A phenylalanine on a loop is the most distinctive residue of this site on RecR, a recombination protein from Phytoplasma mali.

Target sequence: MKNSPTVEKLIESFTLLPGVGKKTAERYTFFLINQKNKNKILYLSKHLKELVNNIKSCNICGYITEKNICNFCSDSQRDHSTIMIVADNRDVYCFEKINHYHGLYHILGGLIDFSRCIKPENLNFNSLKDRLKTIKEIIIATNSTLEGEITATYSKKFLKKYLKDEKIKITKLAYGIPIGLDFNYLDEKTLCNAINNRNNFKGENE

Starting minibinder, 90 residues: SSDEELRDLRRRLRNLRRYLKERNPYYSPELDDAFRELARAGRSERRIRARKLLRVAANSYFNAEDLPDEGRRRLFEMAEAIFELVRDEL

Predicted complex (target, then binder):
């Protein structure tokens, strides 16, 4: 059975969302069609348009903002000598929630992914060049997935190409053993990293 | 069967390895080692070895920034072909 062109276009639009296949997109579309109060559909449409019209990327770091420069980059109380490289905007939310990091961010907009043909050129590396002159540390904070590791490797190479001051530190988030987890549940790389990054066992009253 | 799947994977690995070794001037001994490690891997190690093989190919692409566009394209296509070969193992 062939749906109307309007229905088919909406189904296709929903398949753009991660984790949404054709069957799920059809379910969402017919749910909307069956709504008696069409104002809920118009409300959704309005806010999708507002997202497109109002949300942009910070000219400096790429964080989502309605301004040209985001609240992090314009905040003089933050440590402007430290930049944390993250894959996307949601990562910033995670680090801000724990209130333990007070430097700036740089948002790549994704991870390098050969299966999806996402190359370094498709990510926000080039704008990082302009940020390197006044910094003391760059923290690479991509995750421990294959894509995150590939992107971290490239980020280090990119930074070494454009950093002229050997005093600038390039660091990577430590991957450790989760608190309370049995060693038997950890993969080889996690255990190797834990051993390689082991600390002296010190107490304050030793 | 799982034995048939393993034999098919090893055949496809051998064919791609030979194709790349013969036709891609950027094929490296490190990549060749990673291919052989995956071909010999048991079921418990296949995912780890497949990820290693792709990672070695990706690093070859990243280290080739100074090559002409054709060389960089060949390295990217090599990484992409390796991903397609092992996608069910990742």
């Amino acid at each position: 059975m062939k749906n109307s062109p309007t229905v088919e276009k909406l189904i296709e639009s929903f398949t753009l969302l991660p984790g949404v296949g054709k069957k799920t997109a059809e379910r969402y579309t017919f749910f909307l069609i069956n709504q008696k109060n069409k104002n809920k559909i118009l409300y959704l449409s309005k806010h999708l348009k507002e997202l497109v019209n109002n949300i942009k990327s910070c000219n400096i770091c790429g964080y989502i903002t309605e301004k040209n420069i985001c609240n992090f980059c314009s905040d003089s109380q933050r440590d402007h000598s430290t930049i944390m490289i993250v894959a996307d905007n949601r990562d910033v939310y995670c680090f801000e929630k724990i209130n333990h990091y007070h430097g700036l961010y740089h948002i790549l907009g994704g991870l390098i992914d050969f299966s999806r043909c996402i190359k370094p050129e498709n990510l926000n590396f080039n704008s990082l060049k302009d940020r390197l002159k006044t910094i003391k540390e760059i923290i690479i904070a991509t995750n421990s997935t294959l894509e995150g590791e590939i992107t971290a490797t490239y980020s280090k190479k990119f930074l070494k190409k454009y950093l002229k001051d050997e005093k600038i530190k390039i660091t990577k988030l430590a991957y450790g053993i989760p608190i309370g987890l049995d060693f038997n549940y950890l993969d080889e790389k996690t255990l190797c990293n834990a051993i390689n990054n082991r600390n002296n066992f010190k107490g304050e009253n030793e | 069967s799982s034995d048939e799947e393993l034999r098919d994977l090893r055949r496809r690995l051998r064919n791609l390895r030979r194709y790349l070794k013969e036709r891609n001037p950027y094929y490296s001994p490190e990549l060749d080692d990673a291919f052989r490690e995956l071909a010999r891997a048991g079921r418990s190690e296949r995912r780890i070895r497949a990820r290693k093989l792709l990672r070695v190919a990706a690093n070859s692409y990243f280290n080739a920034e100074d090559l002409p566009d054709e060389g960089r394209r060949r390295l990217f296509e090599m990484a992409e072909a390796i991903f397609e070969l092992v996608r069910d193992e990742l």

All structures and binding effects here are computed, and none has been checked by experiment. Each binder mutant is made from and compared with the incumbent, the best design so far.

Q: Binder Arg51, in helix 3, rests against target Leu146. Does arginine 51 to tyrosine improve complementarity?

A: No, predicted binding is about unchanged. Tyr51 keeps that contact and hydrogen-bonds to target Glu149, without evident benefit.

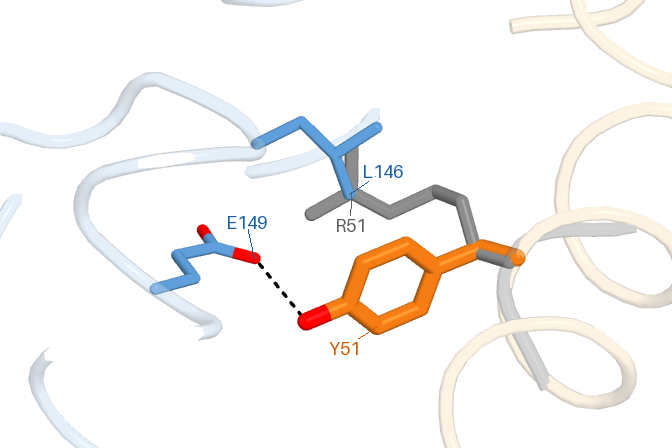
Arginine 51 (gray) to tyrosine (orange), superposed, with target Leu146 and Glu149 in blue. The close-ups each come from a single predicted structure, whose polar contacts are dashed; some don't hold up in repeat predictions, and the text doesn't count them.

Q: Binder Phe76, in helix 4, touches target Phe114, Cys117 and Lys119. Is phenylalanine 76 to glutamine a help, a hindrance, or neither?

A: Neither, really, by prediction. Gln76 only grazes target Lys119, but new contacts elsewhere, including a salt bridge from binder Arg49 to target Glu188, may compensate.

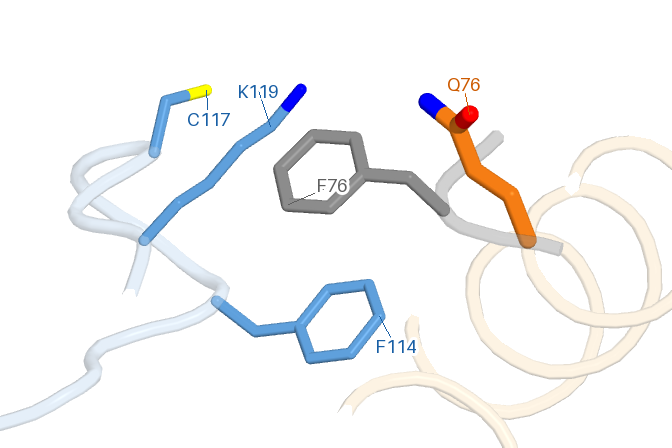
Phenylalanine 76 to glutamine, with target Phe114, Cys117 and Lys119.

Q: Binder Ala57 and Ser60, in helix 3, make no lasting target contact. Does alanine 57 to valine with serine 60 to arginine improve binding?

A: No, it makes predicted binding worse. No reliable pose emerges, and the contacts neither explain why nor single out either replacement.

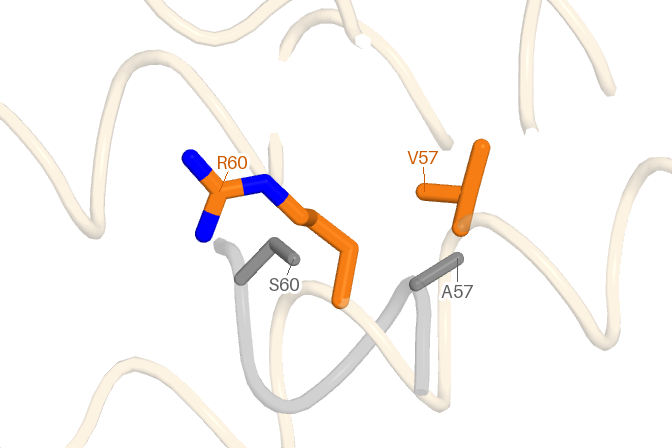
Alanine 57 to valine and serine 60 to arginine, with no target residue nearby.

Q: In helix 3, binder Arg55 lacks a steady partner and Asn63 grazes target Lys157. Does arginine 55 to tryptophan with asparagine 63 to alanine lose or gain affinity?

A: Neither gain nor loss is predicted. Trp55 meets target Glu149, while Ala63 has no regular partner and binder Arg51 leaves target Leu146, perhaps an even trade.

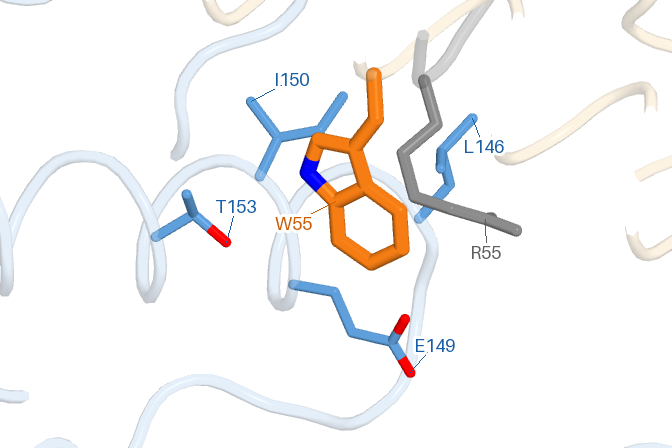
Arginine 55 to tryptophan, with target Leu146, Glu149, Ile150 and Thr153.

Q: Binder Ala58, in helix 3, sits against target Phe114. Does alanine 58 to tyrosine improve complementarity?

A: No, modelled binding is essentially unchanged. The ring also reaches target Ile150 and Thr153, but binder Arg51 loses target Leu146, which may offset the added packing.

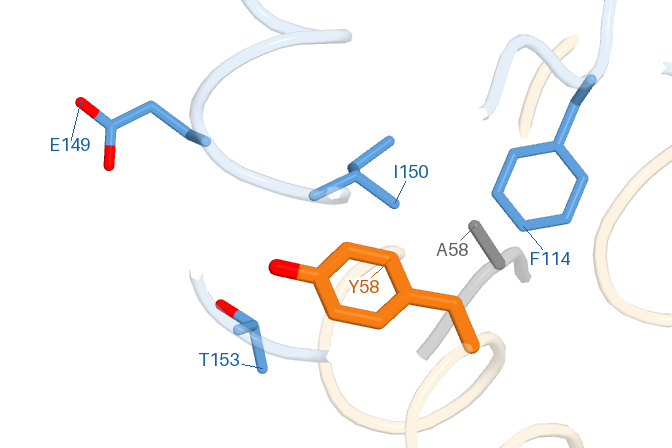
Alanine 58 to tyrosine, with target Phe114, Ile150 and Thr153.

Q: Binder Glu65, in a loop, hydrogen-bonds to target Tyr154 and forms a salt bridge with target Lys161. What is the verdict on glutamate 65 to tyrosine?

A: A predicted hindrance. The binder cannot be placed with confidence, plausibly because neutral tyrosine cannot supply the charge that pairs with the lysine.

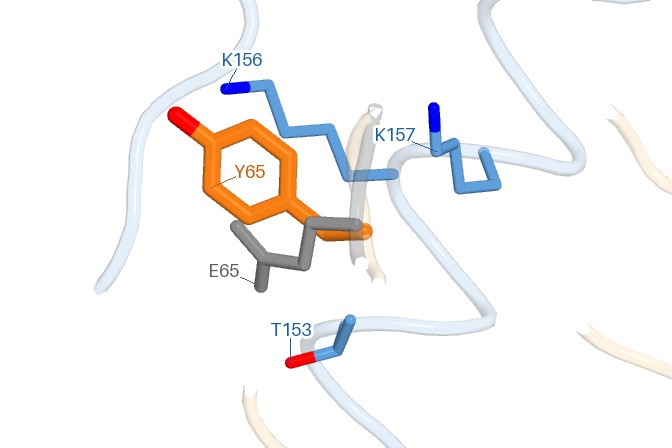
Glutamate 65 to tyrosine, superposed, with target Thr153, Lys156 and Lys157.

Q: Binder Phe62, in helix 3, nestles among target Ile112, Phe114, Pro120, Ile150 and Tyr154; binder Phe76 lies along the target's Phe114 loop. Does phenylalanine 62 to tryptophan with phenylalanine 76 to histidine improve binding?

A: No, computed binding is worse, with no dependable pose. Tryptophan may crowd the hydrophobic pocket, though its effect cannot be separated from histidine's.

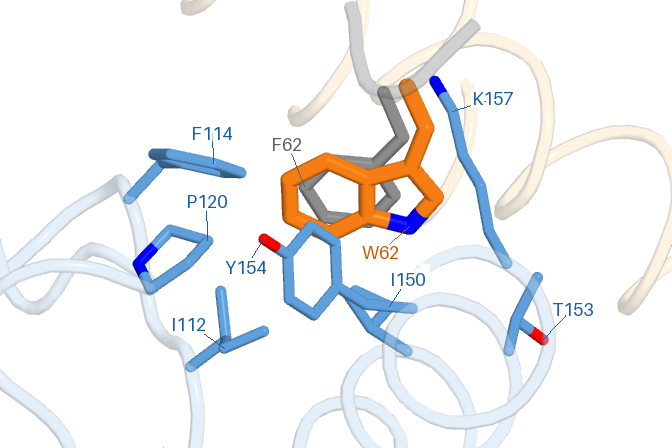
Phenylalanine 62 to tryptophan, with target Ile112, Phe114, Pro120, Ile150 and Tyr154.

Q: Binder Glu80, in helix 4, brushes target Phe114 and Cys117. Does glutamate 80 to isoleucine lose or gain affinity?

A: Neither, as modelled. Ile80 settles against target Phe114, so extra hydrophobic contact alone seems to offer little here.

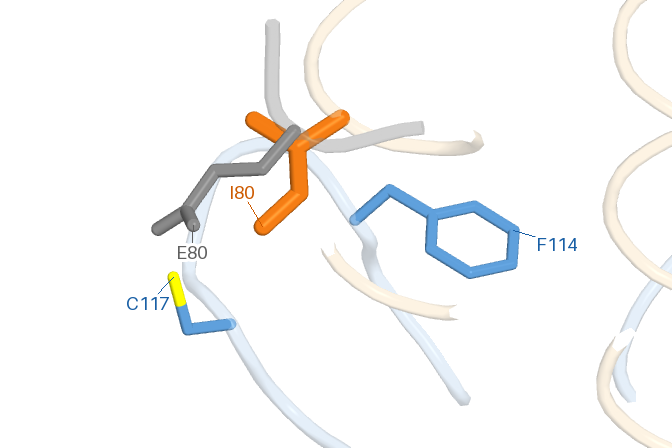
Glutamate 80 to isoleucine, with target Phe114 and Cys117.

Q: Binder Phe76 still meets target Phe114, Cys117 and Lys119. Does phenylalanine 76 to glutamate improve complementarity?

A: No, predicted binding worsens, and the pose becomes uncertain. Since the similarly sized glutamine is tolerated, the likely problem is a negative charge against largely nonpolar surface, despite the nearby lysine.

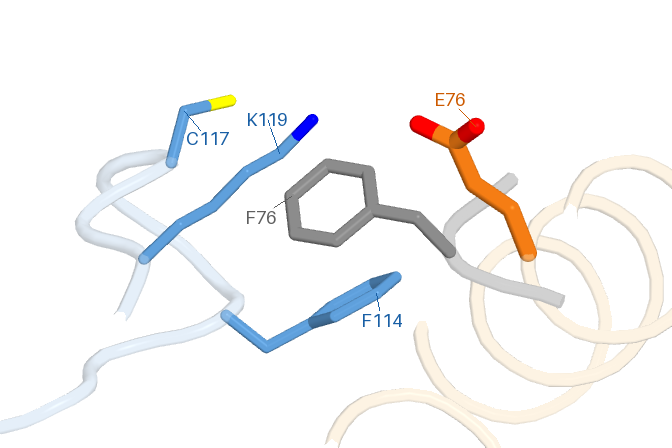
Phenylalanine 76 to glutamate, with target Phe114, Cys117 and Lys119.

Q: Binder Asn63 only just reaches target Lys157. Is asparagine 63 to leucine a help, a hindrance, or neither?

A: Neither, really, in the prediction. Leu63 makes the same glancing contact, suggesting a peripheral position.

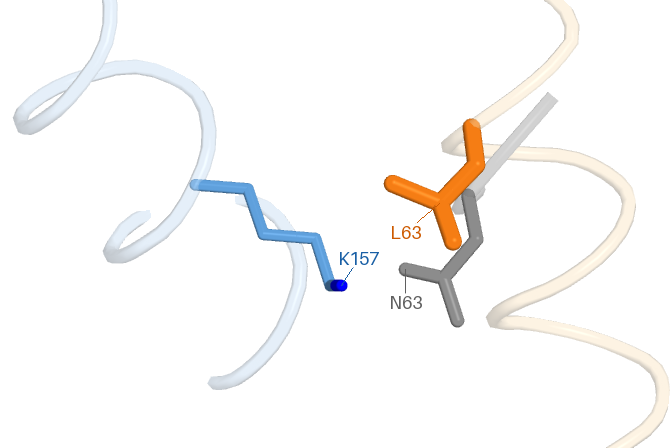
Asparagine 63 to leucine, with target Lys157.

Q: Binder Phe62 occupies the pocket around target Ile112, Pro120 and Ile150. Does phenylalanine 62 to tyrosine improve binding?

A: No, it makes modelled binding worse, and no trustworthy pose results. The only addition is a hydroxyl, which may find neither room nor a hydrogen-bond partner in the pocket.

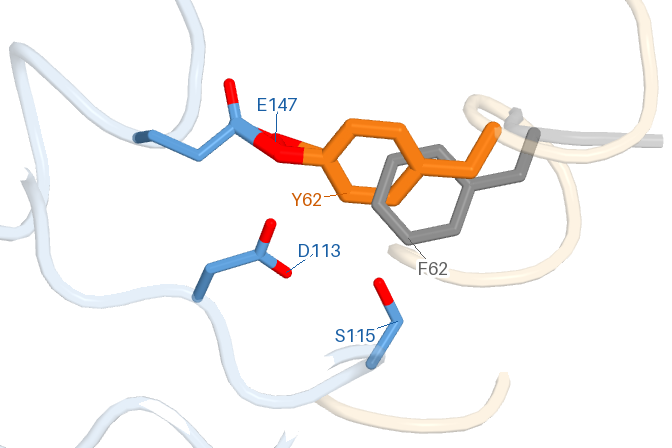
Phenylalanine 62 to tyrosine, superposed, with target Asp113, Ser115 and Glu147.

Q: The ring of binder Phe76 lies against target Phe114, Cys117 and Lys119. Does phenylalanine 76 to tryptophan lose or gain affinity?

A: It gains predicted affinity, and this mutant displaces the starting design as incumbent. Trp76 keeps those contacts and adds target Ile118, while binder Tyr61 gains contacts with target Pro120 and Glu121. The broader, uncharged ring probably covers the loop more fully.

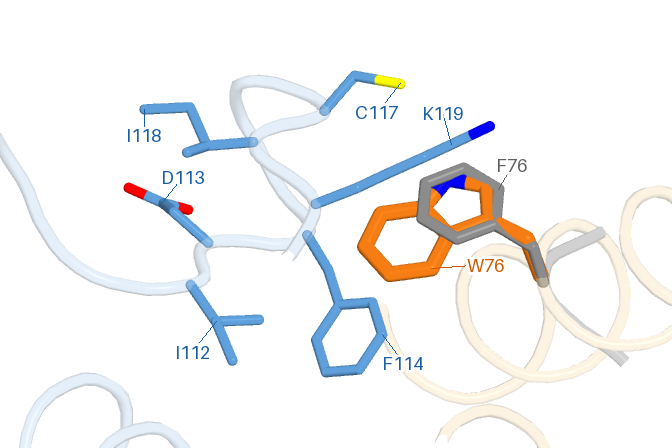
Phenylalanine 76 to tryptophan, with target Phe114, Cys117, Ile118 and Lys119.

Q: Binder Phe62 now touches target Ile112, Pro120, Ile150, Tyr154 and Lys157. Does phenylalanine 62 to isoleucine improve complementarity?

A: No, predicted binding probably worsens. Ile62 meets target Thr153, Tyr154 and Lys157 but loses the other partners. The shorter, branched side chain apparently underfills the pocket.

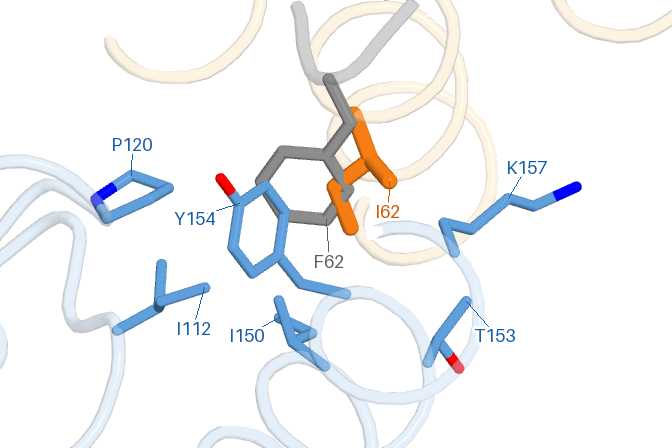
Phenylalanine 62 to isoleucine, with target Ile112, Pro120, Ile150, Thr153, Tyr154 and Lys157.

Q: Binder Pro68, in a loop, and Glu84, in helix 4, have no consistent target partners. What is the verdict on proline 68 to glycine with glutamate 84 to arginine?

A: Neither help nor hindrance is predicted, presumably because both positions remain out of steady contact.

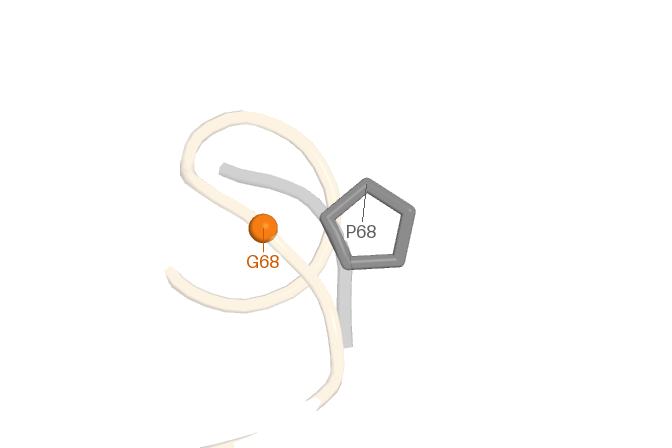
Proline 68 to glycine, with no target residue nearby.

Q: Binder Glu80 skims target Phe114 and Cys117. Does glutamate 80 to glutamine improve binding?

A: Yes, slightly, by prediction, so Gln80 joins Trp76 in the incumbent. It hydrogen-bonds to the backbone of target Phe114. An amide can donate a hydrogen bond where a carboxylate cannot, which may explain the small gain.

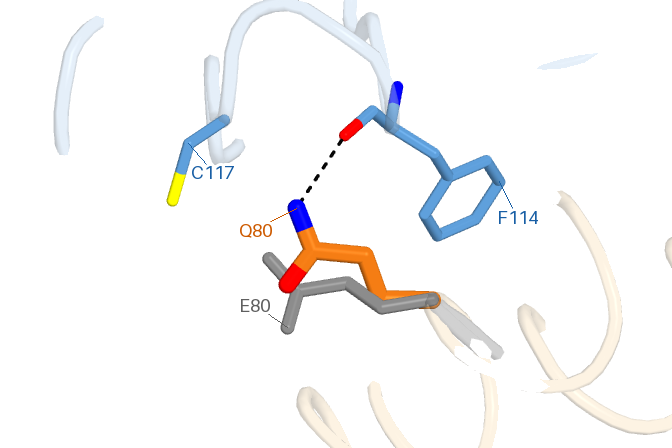
Glutamate 80 to glutamine, with target Phe114 and Cys117.

Q: Binder Arg47, in helix 3, has no steady partner, and binder Glu65 pairs with target Lys161. Does arginine 47 to glutamate with glutamate 65 to aspartate lose or gain affinity?

A: It gains computed affinity, and both replacements enter the incumbent. Glu47 rests against target Lys189, and Asp65 keeps the salt bridge. Elsewhere, binder Arg51 gains a hydrogen bond to the backbone of target Ser144, while binder Tyr61 leaves target Pro120 and Glu121. Better charge matching or a shifted fit may contribute, but neither replacement can be credited alone.

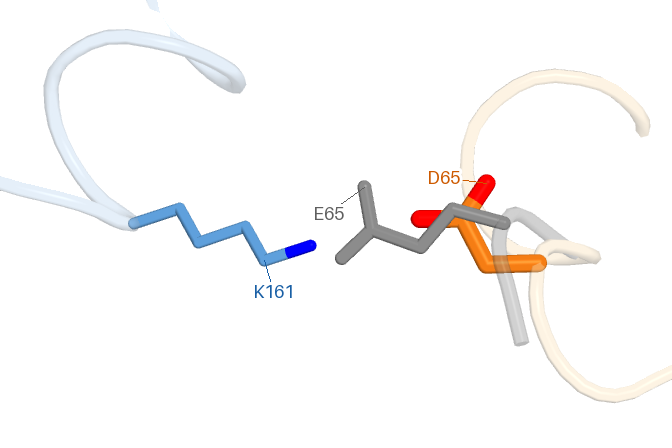
Glutamate 65 to aspartate, with target Lys161.

Q: Binder Gln80 touches target Phe114 and hydrogen-bonds to its backbone. Does glutamine 80 to valine improve complementarity?

A: No, predicted binding worsens. Val80 keeps the packing but loses the hydrogen bond, and binder Arg51 loses target Ser144 and Leu146. Together with isoleucine's lack of benefit, this suggests that the polar bond is what glutamine contributes.

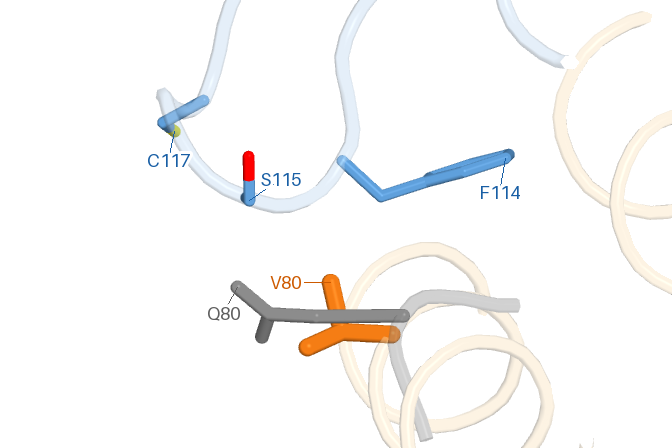
Glutamine 80 to valine, with target Phe114, Ser115 and Cys117.

The best design carries arginine 47 to glutamate, glutamate 65 to aspartate, phenylalanine 76 to tryptophan and glutamate 80 to glutamine. It is predicted to bind far better than the start, with moderate confidence in the modelled interface.

Final sequence: SSDEELRDLRRRLRNLRRYLKERNPYYSPELDDAFRELARAGRSEREIRARKLLRVAANSYFNADDLPDEGRRRLWEMAQAIFELVRDEL

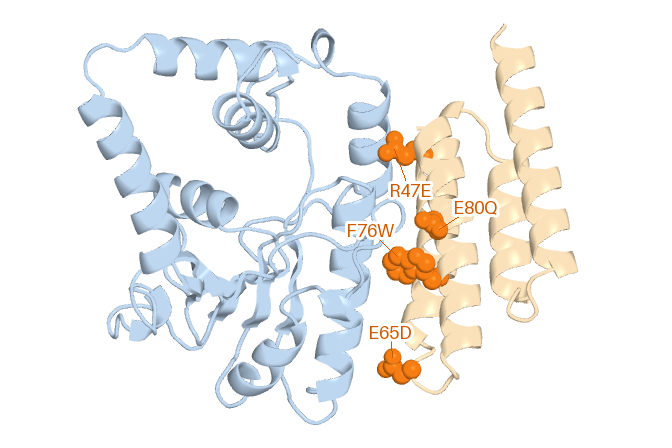
The final complex, with the target pale blue, the binder pale orange and the replaced side chains as orange spheres.

The predictions favor a binder whose helices 3 and 4 gather around target Phe114, using Ala58, Trp76, Ala79, Gln80 and Phe83. Among the residues tried, a broad aromatic ring does best at binder position 76, and an amide that bonds to the target backbone does best at 80. Phenylalanine is preferred at 62, in the pocket of target Ile112, Pro120, Ile150 and Tyr154. At the edges, the predictions favor an acid at 65 facing target Lys161, with the shorter aspartate and a glutamate at 47, near target Lys189, supported only as a pair.

They disfavor tyrosine and probably isoleucine at binder position 62, negative charge at 76, tyrosine in place of the acid at 65, and valine in place of the amide at 80. Adding hydrophobic bulk at 51, 55, 58 or 63 brings no predicted gain in these mutants, even where it creates new contacts.